# Designing a Binder for the Tail Fiber Assembly Protein of *Salmonella enterica*

The target is the tail fiber assembly protein from *Salmonella enterica*.

Target sequence: MSYHHGMPFDPQNTDVKETDQFGRKYATRYCTGTGQRDVFPSPIHATEAARIKAQEISVAVSQIVIVQTRLLTSPKDTELNKYLEDWRRYLLEMYDINPANAPQQVGLWPKKPTEV

Starting binder sequence: SIREDIRLFRRVYRRAREEFREAYEELIEAIRRANGEDPEQELARLEADYEELNFIMERQYRYALYLLLQRLRAA

Every structure and every verdict on binding below was computed; none was measured in an experiment.

## 1. I2V + D5N

With I2V + D5N, the predicted association of the binder with the target seemed to deteriorate, so the starting sequence remained the working design. Both positions lie near the beginning of the binder's first helix. I2V trimmed a nonpolar side chain slightly, while D5N kept nearly the same shape but removed a negative charge. Neither version had a settled predicted placement on the target, so there were no contacts to compare, and the pair could not be separated.

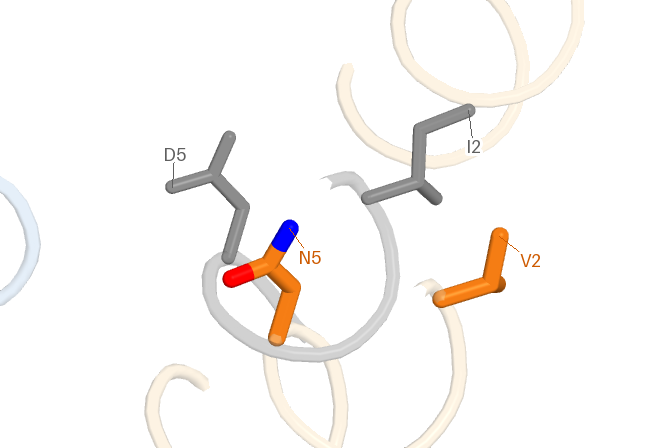
Close-up of I2V + D5N with the old binder laid onto the new pose, old side chains gray and new ones orange; no target residue (blue) is close enough to be drawn. In every panel, a dashed line is a polar contact in that particular model; the text counts only contacts that most of the models share.

## 2. V12A

The binder with V12A was predicted to underperform the working design, which stayed as it was. V12 sits further along helix 1, and alanine is the smaller nonpolar residue. The change therefore kept the character of the side chain but gave up some of its bulk. Lost nonpolar surface may have been the cost, though without a reliable placement before or after, the contacts could not confirm it.

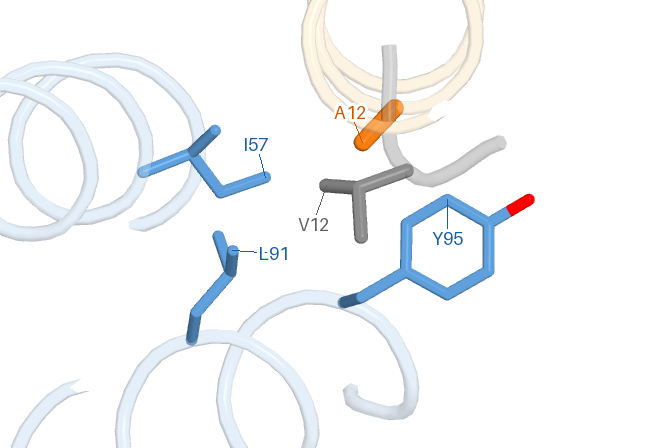
Close-up of V12A, old side chain gray and new one orange, with target residues I57, L91 and Y95 in blue.

## 3. D5M

With D5M in place, the binder plausibly bound the target worse, according to the prediction, and the change was dropped. Here the short, negatively charged side chain of D5 gave way to a long, flexible, nonpolar one. Like D5N, this removed the negative charge, which may be what mattered. Again, neither version had a dependable position on the target, so that remained an inference from chemistry alone.

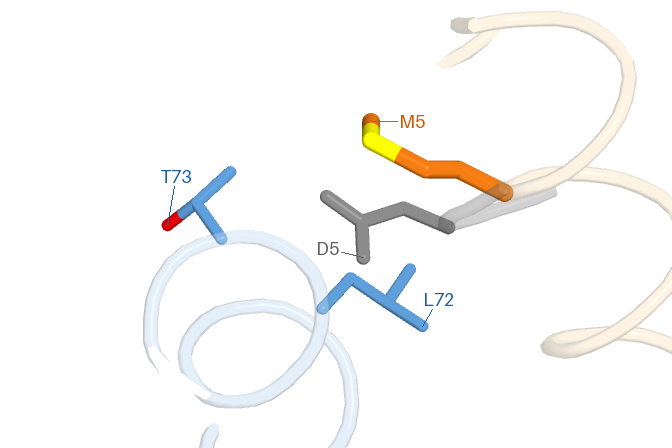
Close-up of D5M with the old binder laid onto the new pose, old side chain gray and new one orange, and target residues L72 and T73 in blue.

## 4. R11A

Checked computationally, R11A looked like a downgrade in predicted binding, and R11 was kept. Arginine is long and positively charged; alanine is short and neutral. The change shortened the reach of this helix 1 position and removed its charge together. Either loss could have contributed, but the model offered no trustworthy contacts with which to choose between them.

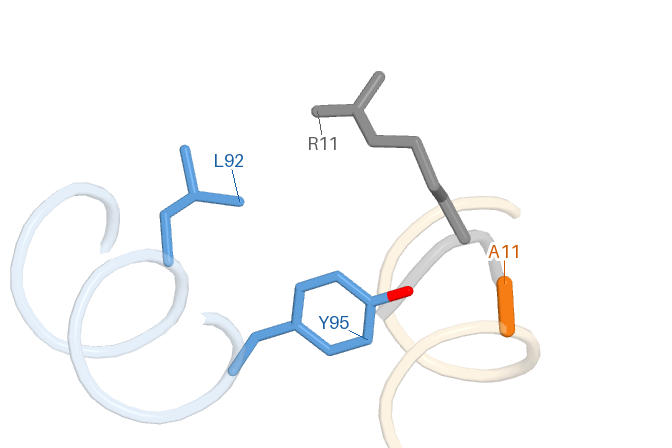
Close-up of R11A, old side chain gray and new one orange, with target residues L92 and Y95 in blue.

## 5. I2N + L8Q

The model output for I2N + L8Q was impaired predicted binding to the target, and the working design was unchanged. Both changes replaced a nonpolar side chain on helix 1 with a polar amide. If these positions were meant to cover greasy surface, amides would be poorer partners for it. That is a plausible reading only: no clear placement was predicted for either version, and the two changes were tested together.

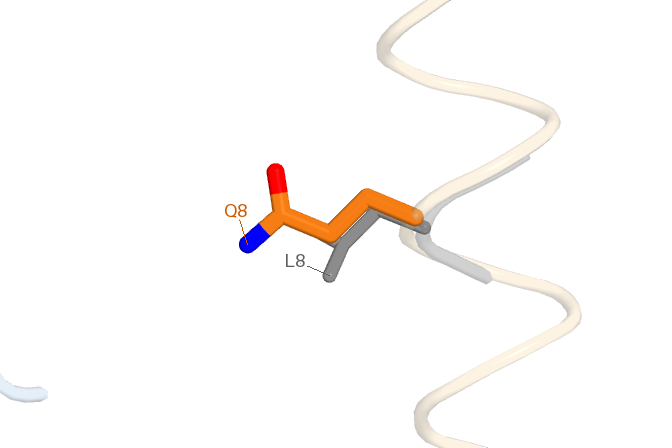
Close-up of L8Q with the old binder laid onto the new pose, old side chain gray and new one orange; no target residue is close enough to be drawn.

## 6. F9M + L68Y

With F9M + L68Y, the predicted association seemed to deteriorate, and neither change was carried forward. F9M, on helix 1, exchanged a flat aromatic ring for a flexible chain. L68Y, on helix 2, did roughly the reverse, adding a ring and a polar hydroxyl. Losing the ring at position 9 may have hurt, but the joint test could not show which change was responsible, and no firm contacts were available to help.

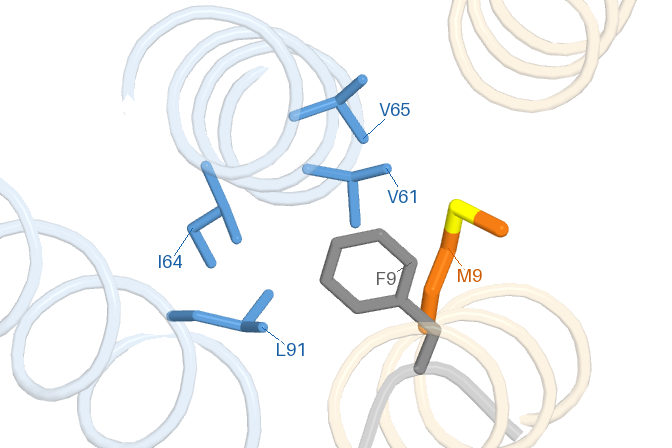
Close-up of F9M, old side chain gray and new one orange, with target residues V61, I64, V65 and L91 in blue.

## 7. D5H

The binder with D5H was predicted to underperform the working design, so D5 stayed. Histidine is polar and larger than aspartate, and lacks its negative charge. Asparagine, methionine and histidine differ widely in size and polarity, yet each version carrying one of them ranked worse. What they share is the missing acid, which suggests that the charge was useful here. The placement was still too uncertain to name a partner for it on the target.

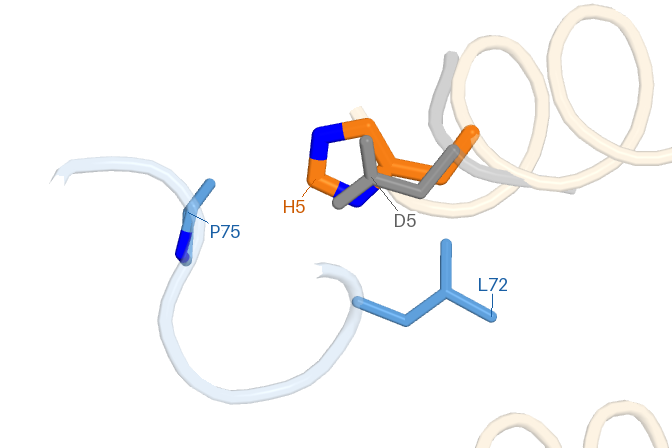
Close-up of D5H with the old binder laid onto the new pose, old side chain gray and new one orange, and target residues L72 and P75 in blue.

## 8. I2L

With I2L in place, the binder plausibly bound the target worse, again as a prediction, and I2 was retained. This was a subtle change: isoleucine and leucine are equally greasy and contain the same atoms, differing only in where the side chain branches. Greasiness alone therefore cannot account for the result. With no settled placement for either version, the contacts did not explain it.

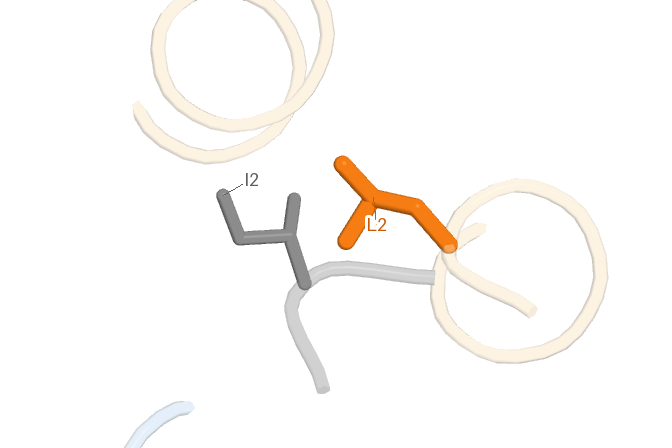
Close-up of I2L with the old binder laid onto the new pose, old side chain gray and new one orange; no target residue is close enough to be drawn.

## 9. L67Q + R71I

Checked computationally, L67Q + R71I looked like a large upgrade in predicted binding, and both changes entered the working design. They sit one turn apart on helix 2. Where the earlier version had no dependable placement, the new one had defined contacts: Q67 rested against the target's V65, and I71 against its Q68, T69 and L72. A nonpolar residue in place of a charged one probably suited the neighborhood of L72. Still, the changes arrived together, so neither earns the credit alone.

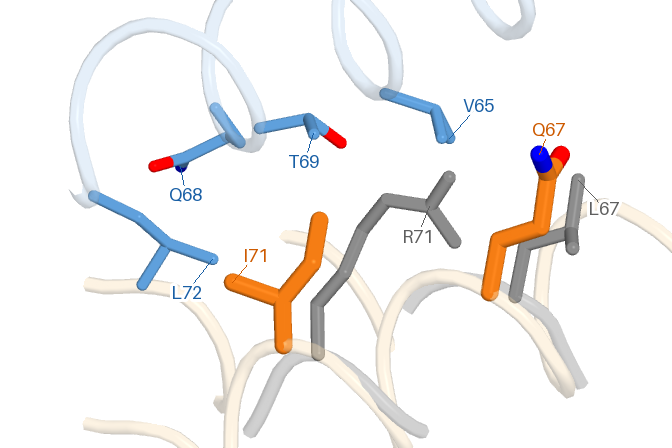
Close-up of L67Q + R71I, old side chains gray and new ones orange, with target residues V65, Q68, T69 and L72 in blue.

## 10. V12L

The model output for V12L was strongly impaired predicted binding, and V12 was kept. In the working design, V12 nestled against the target's I57 and Y95. With leucine, the prediction no longer gave a confident placement at all. Leucine is just as nonpolar but larger, so a tight fit is a reasonable explanation. V12A had also ranked worse, which would agree with a site that prefers valine's intermediate size.

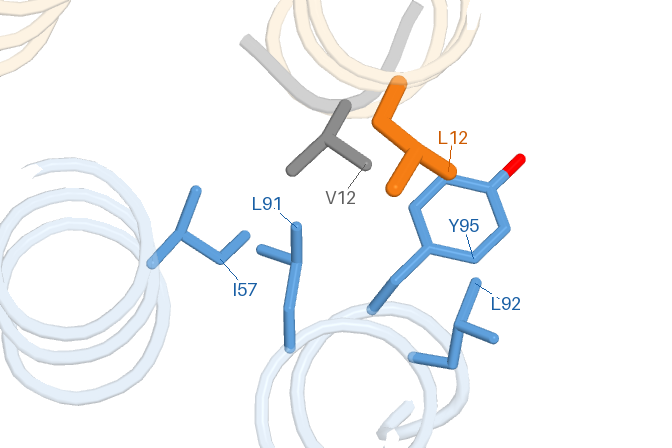
Close-up of V12L, old side chain gray and new one orange, with target residues I57, L91, L92 and Y95 in blue.

## 11. A64Y

With A64Y, the predicted association seemed to improve by a wide margin, and Y64 joined the working design. The small A64, on helix 2, had made only slight contact with the target's V61 and V65. Y64 lay firmly against both and also reached S62. Its large aromatic ring probably covered more of the nonpolar surface there. Elsewhere, binder F9 gained contact with V65, while F20 gained K53 and A54 but lost R51. A hydrogen bond from Q60 to the target's S58 also disappeared, evidently a tolerable loss.

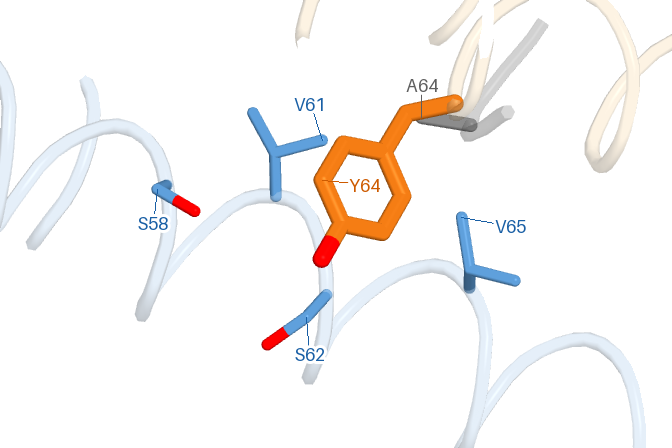
Close-up of A64Y, old side chain gray and new one orange, with target residues S58, V61, S62 and V65 in blue.

## 12. F20Y + Y61F

The binder with F20Y + Y61F was predicted to underperform the working design, so both changes were set aside. F20 had touched the target's A50, K53, A54 and P99; Y20 kept only A50. The added hydroxyl may have suited this largely nonpolar contact poorly. Position 61 had no steady contact with the target in either form.

Other contacts shifted too. Binder F9 lost V65, V12 lost L91 and Y13 lost V61. In return, L27 met T47, the backbone of A23 hydrogen-bonded to T47, and Q60 regained its bond to S58. These gains did not rescue the ranking.

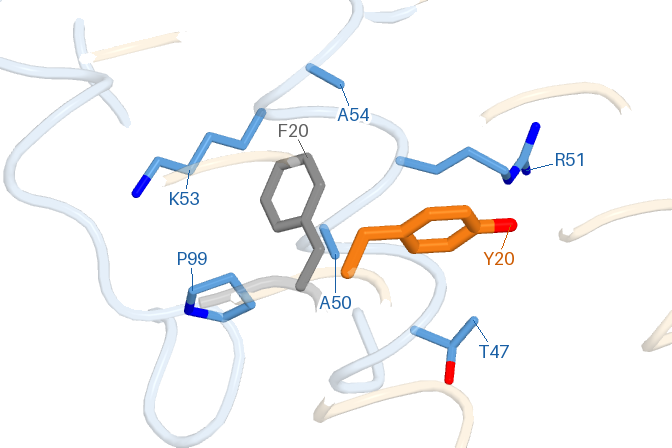
Close-up of F20Y, old side chain gray and new one orange, with target residues T47, A50, R51, K53, A54 and P99 in blue.

## 13. F20Y + L27S

With F20Y + L27S in place, the binder plausibly bound the target worse, by prediction, and the working design stood. Y20 again lost K53, A54 and P99, this time keeping A50 and adding R51. L27 had only grazed the target's T47, whereas the small, polar S27 formed a hydrogen bond with it. Q60 also bonded to S58.

Against those gains, binder F9 lost I64, V65 and L91. Two new polar contacts may not have repaid that loss of nonpolar packing. F20Y had now ranked worse in two different pairings, but had never been tested alone.

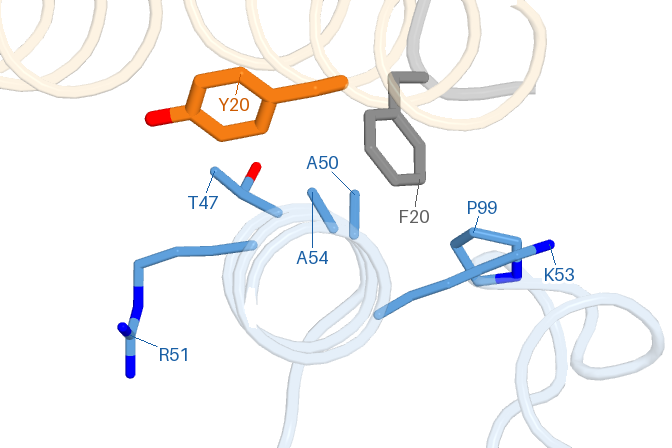
Close-up of F20Y in the version that also carried L27S, old side chain gray and new one orange, with target residues T47, A50, R51, K53, A54 and P99 in blue.

## 14. Y61F

Checked computationally, Y61F looked like a downgrade in predicted binding, and Y61 was kept. The change removed only a hydroxyl, from a helix 2 residue with no steady contact with the target before or after. The binder even gained the hydrogen bond between Q60 and the target's S58. The contacts therefore did not explain the result. It does show that Y61F was unfavorable by itself, and so may have contributed to the earlier loss alongside F20Y.

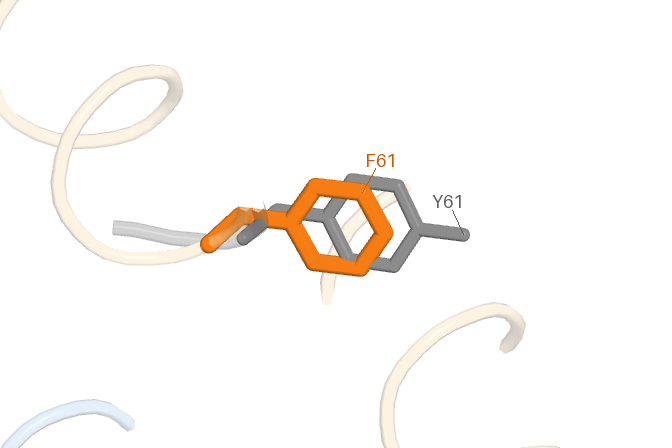
Close-up of Y61F, old side chain gray and new one orange; no target residue is close enough to be drawn.

## 15. I2N

The model output for I2N was strongly impaired predicted binding, and the change was rejected. I2 had brushed against the target's Q68; N2 formed a hydrogen bond with it. Y13 also bonded to S58, and A23 and L27 both settled against T47. Meanwhile, F20 lost K53, A54 and P99.

The local gain looked sensible, since two polar side chains can pair well, yet the design as a whole fell far behind. The contacts do not fully explain why. The lesson is that one added hydrogen bond does not guarantee a better predicted interface.

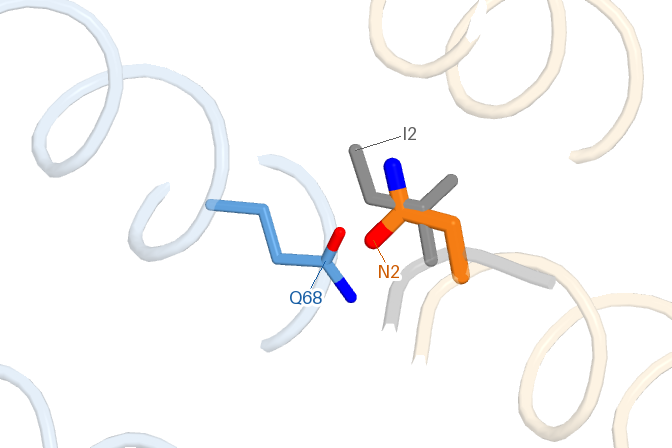
Close-up of I2N, old side chain gray and new one orange, with target residue Q68 in blue.

## 16. F20L + L27R + M57I

With F20L + L27R + M57I, the predicted association seemed to improve, and all three changes entered the working design. L20 kept the target's A50 but gave up K53, A54 and P99. R27 lay against H45 and T47 and hydrogen-bonded to T47, where L27 had made only slight contact. On helix 2, I57 held the same neighbor as M57 had, A54.

Elsewhere, Y13 bonded to S58, E19 reached K53 and A23 met A46. The longer, polar R27 may have helped by engaging the target's edge more fully, but the three changes were never separated.

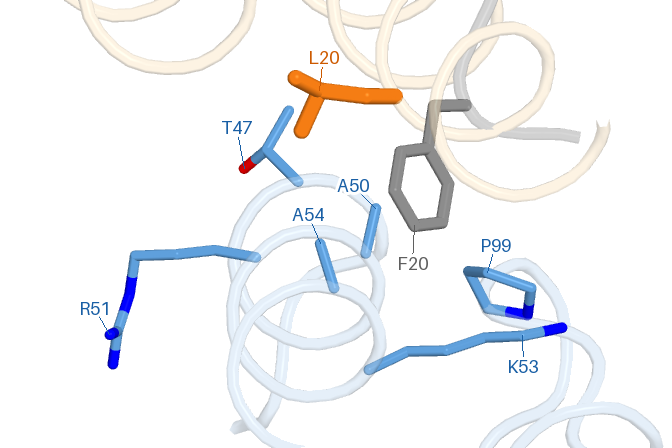
Close-up of F20L, old side chain gray and new one orange, with target residues T47, A50, R51, K53, A54 and P99 in blue.

## The best design

The last version, carrying F20L + L27R + M57I on top of L67Q + R71I and A64Y, was the best overall, predicted to be far better than the start.

Final binder sequence: SIREDIRLFRRVYRRAREELREAYEERIEAIRRANGEDPEQELARLEADYEELNFIIERQYRYYLYQLLQILRAA

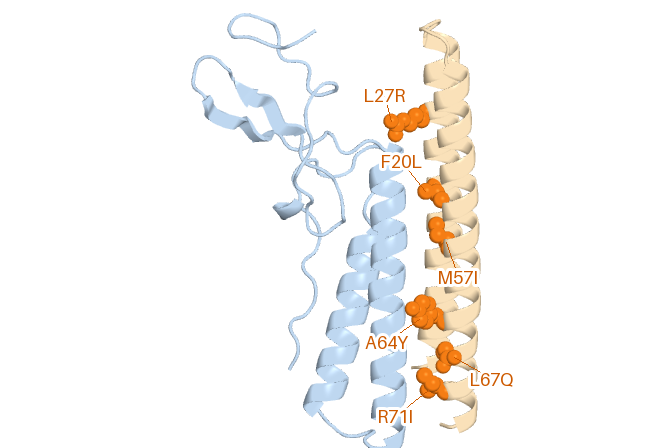
The whole final complex, with the target pale blue, the binder pale orange, and the side chains that differ from the start shown as orange spheres.

## What this target wants from a binder

The predictions favored a nonpolar core on helix 1. In the final model, L8 met the target's L91 and L92, F9 covered V61, I64, V65 and L91, and V12 fitted among I57, L91 and Y95. Position 12 gave the clearest size lesson: both smaller alanine and larger leucine ranked worse. Keeping L8 and F9 is also favored, though their replacements were tested only in company.

On helix 2, a broad aromatic at position 64 was strongly favored against V61, S62 and V65. I71 suited the patch around Q68, T69 and L72, with Q67 beside V65, but those two changes share their credit.

Charge belonged at the edges. D5 paired with the target's R88 and Q68, and all three replacements lacking its acid ranked worse, one of them alongside I2V. E19 paired with K53. R11 lay against Y95, and its loss was unfavorable. R27 engaged H45 and T47, in a combination that improved the ranking.

The predictions advise against tyrosine at position 20, with the caution that it was always paired; leucine there appeared in the best design. They also favor leaving I2 and Y61 alone, even though the contacts do not fully explain why. Finally, a new hydrogen bond is not enough: the one between Q60 and S58 appeared in the best design, but also in several that ranked worse.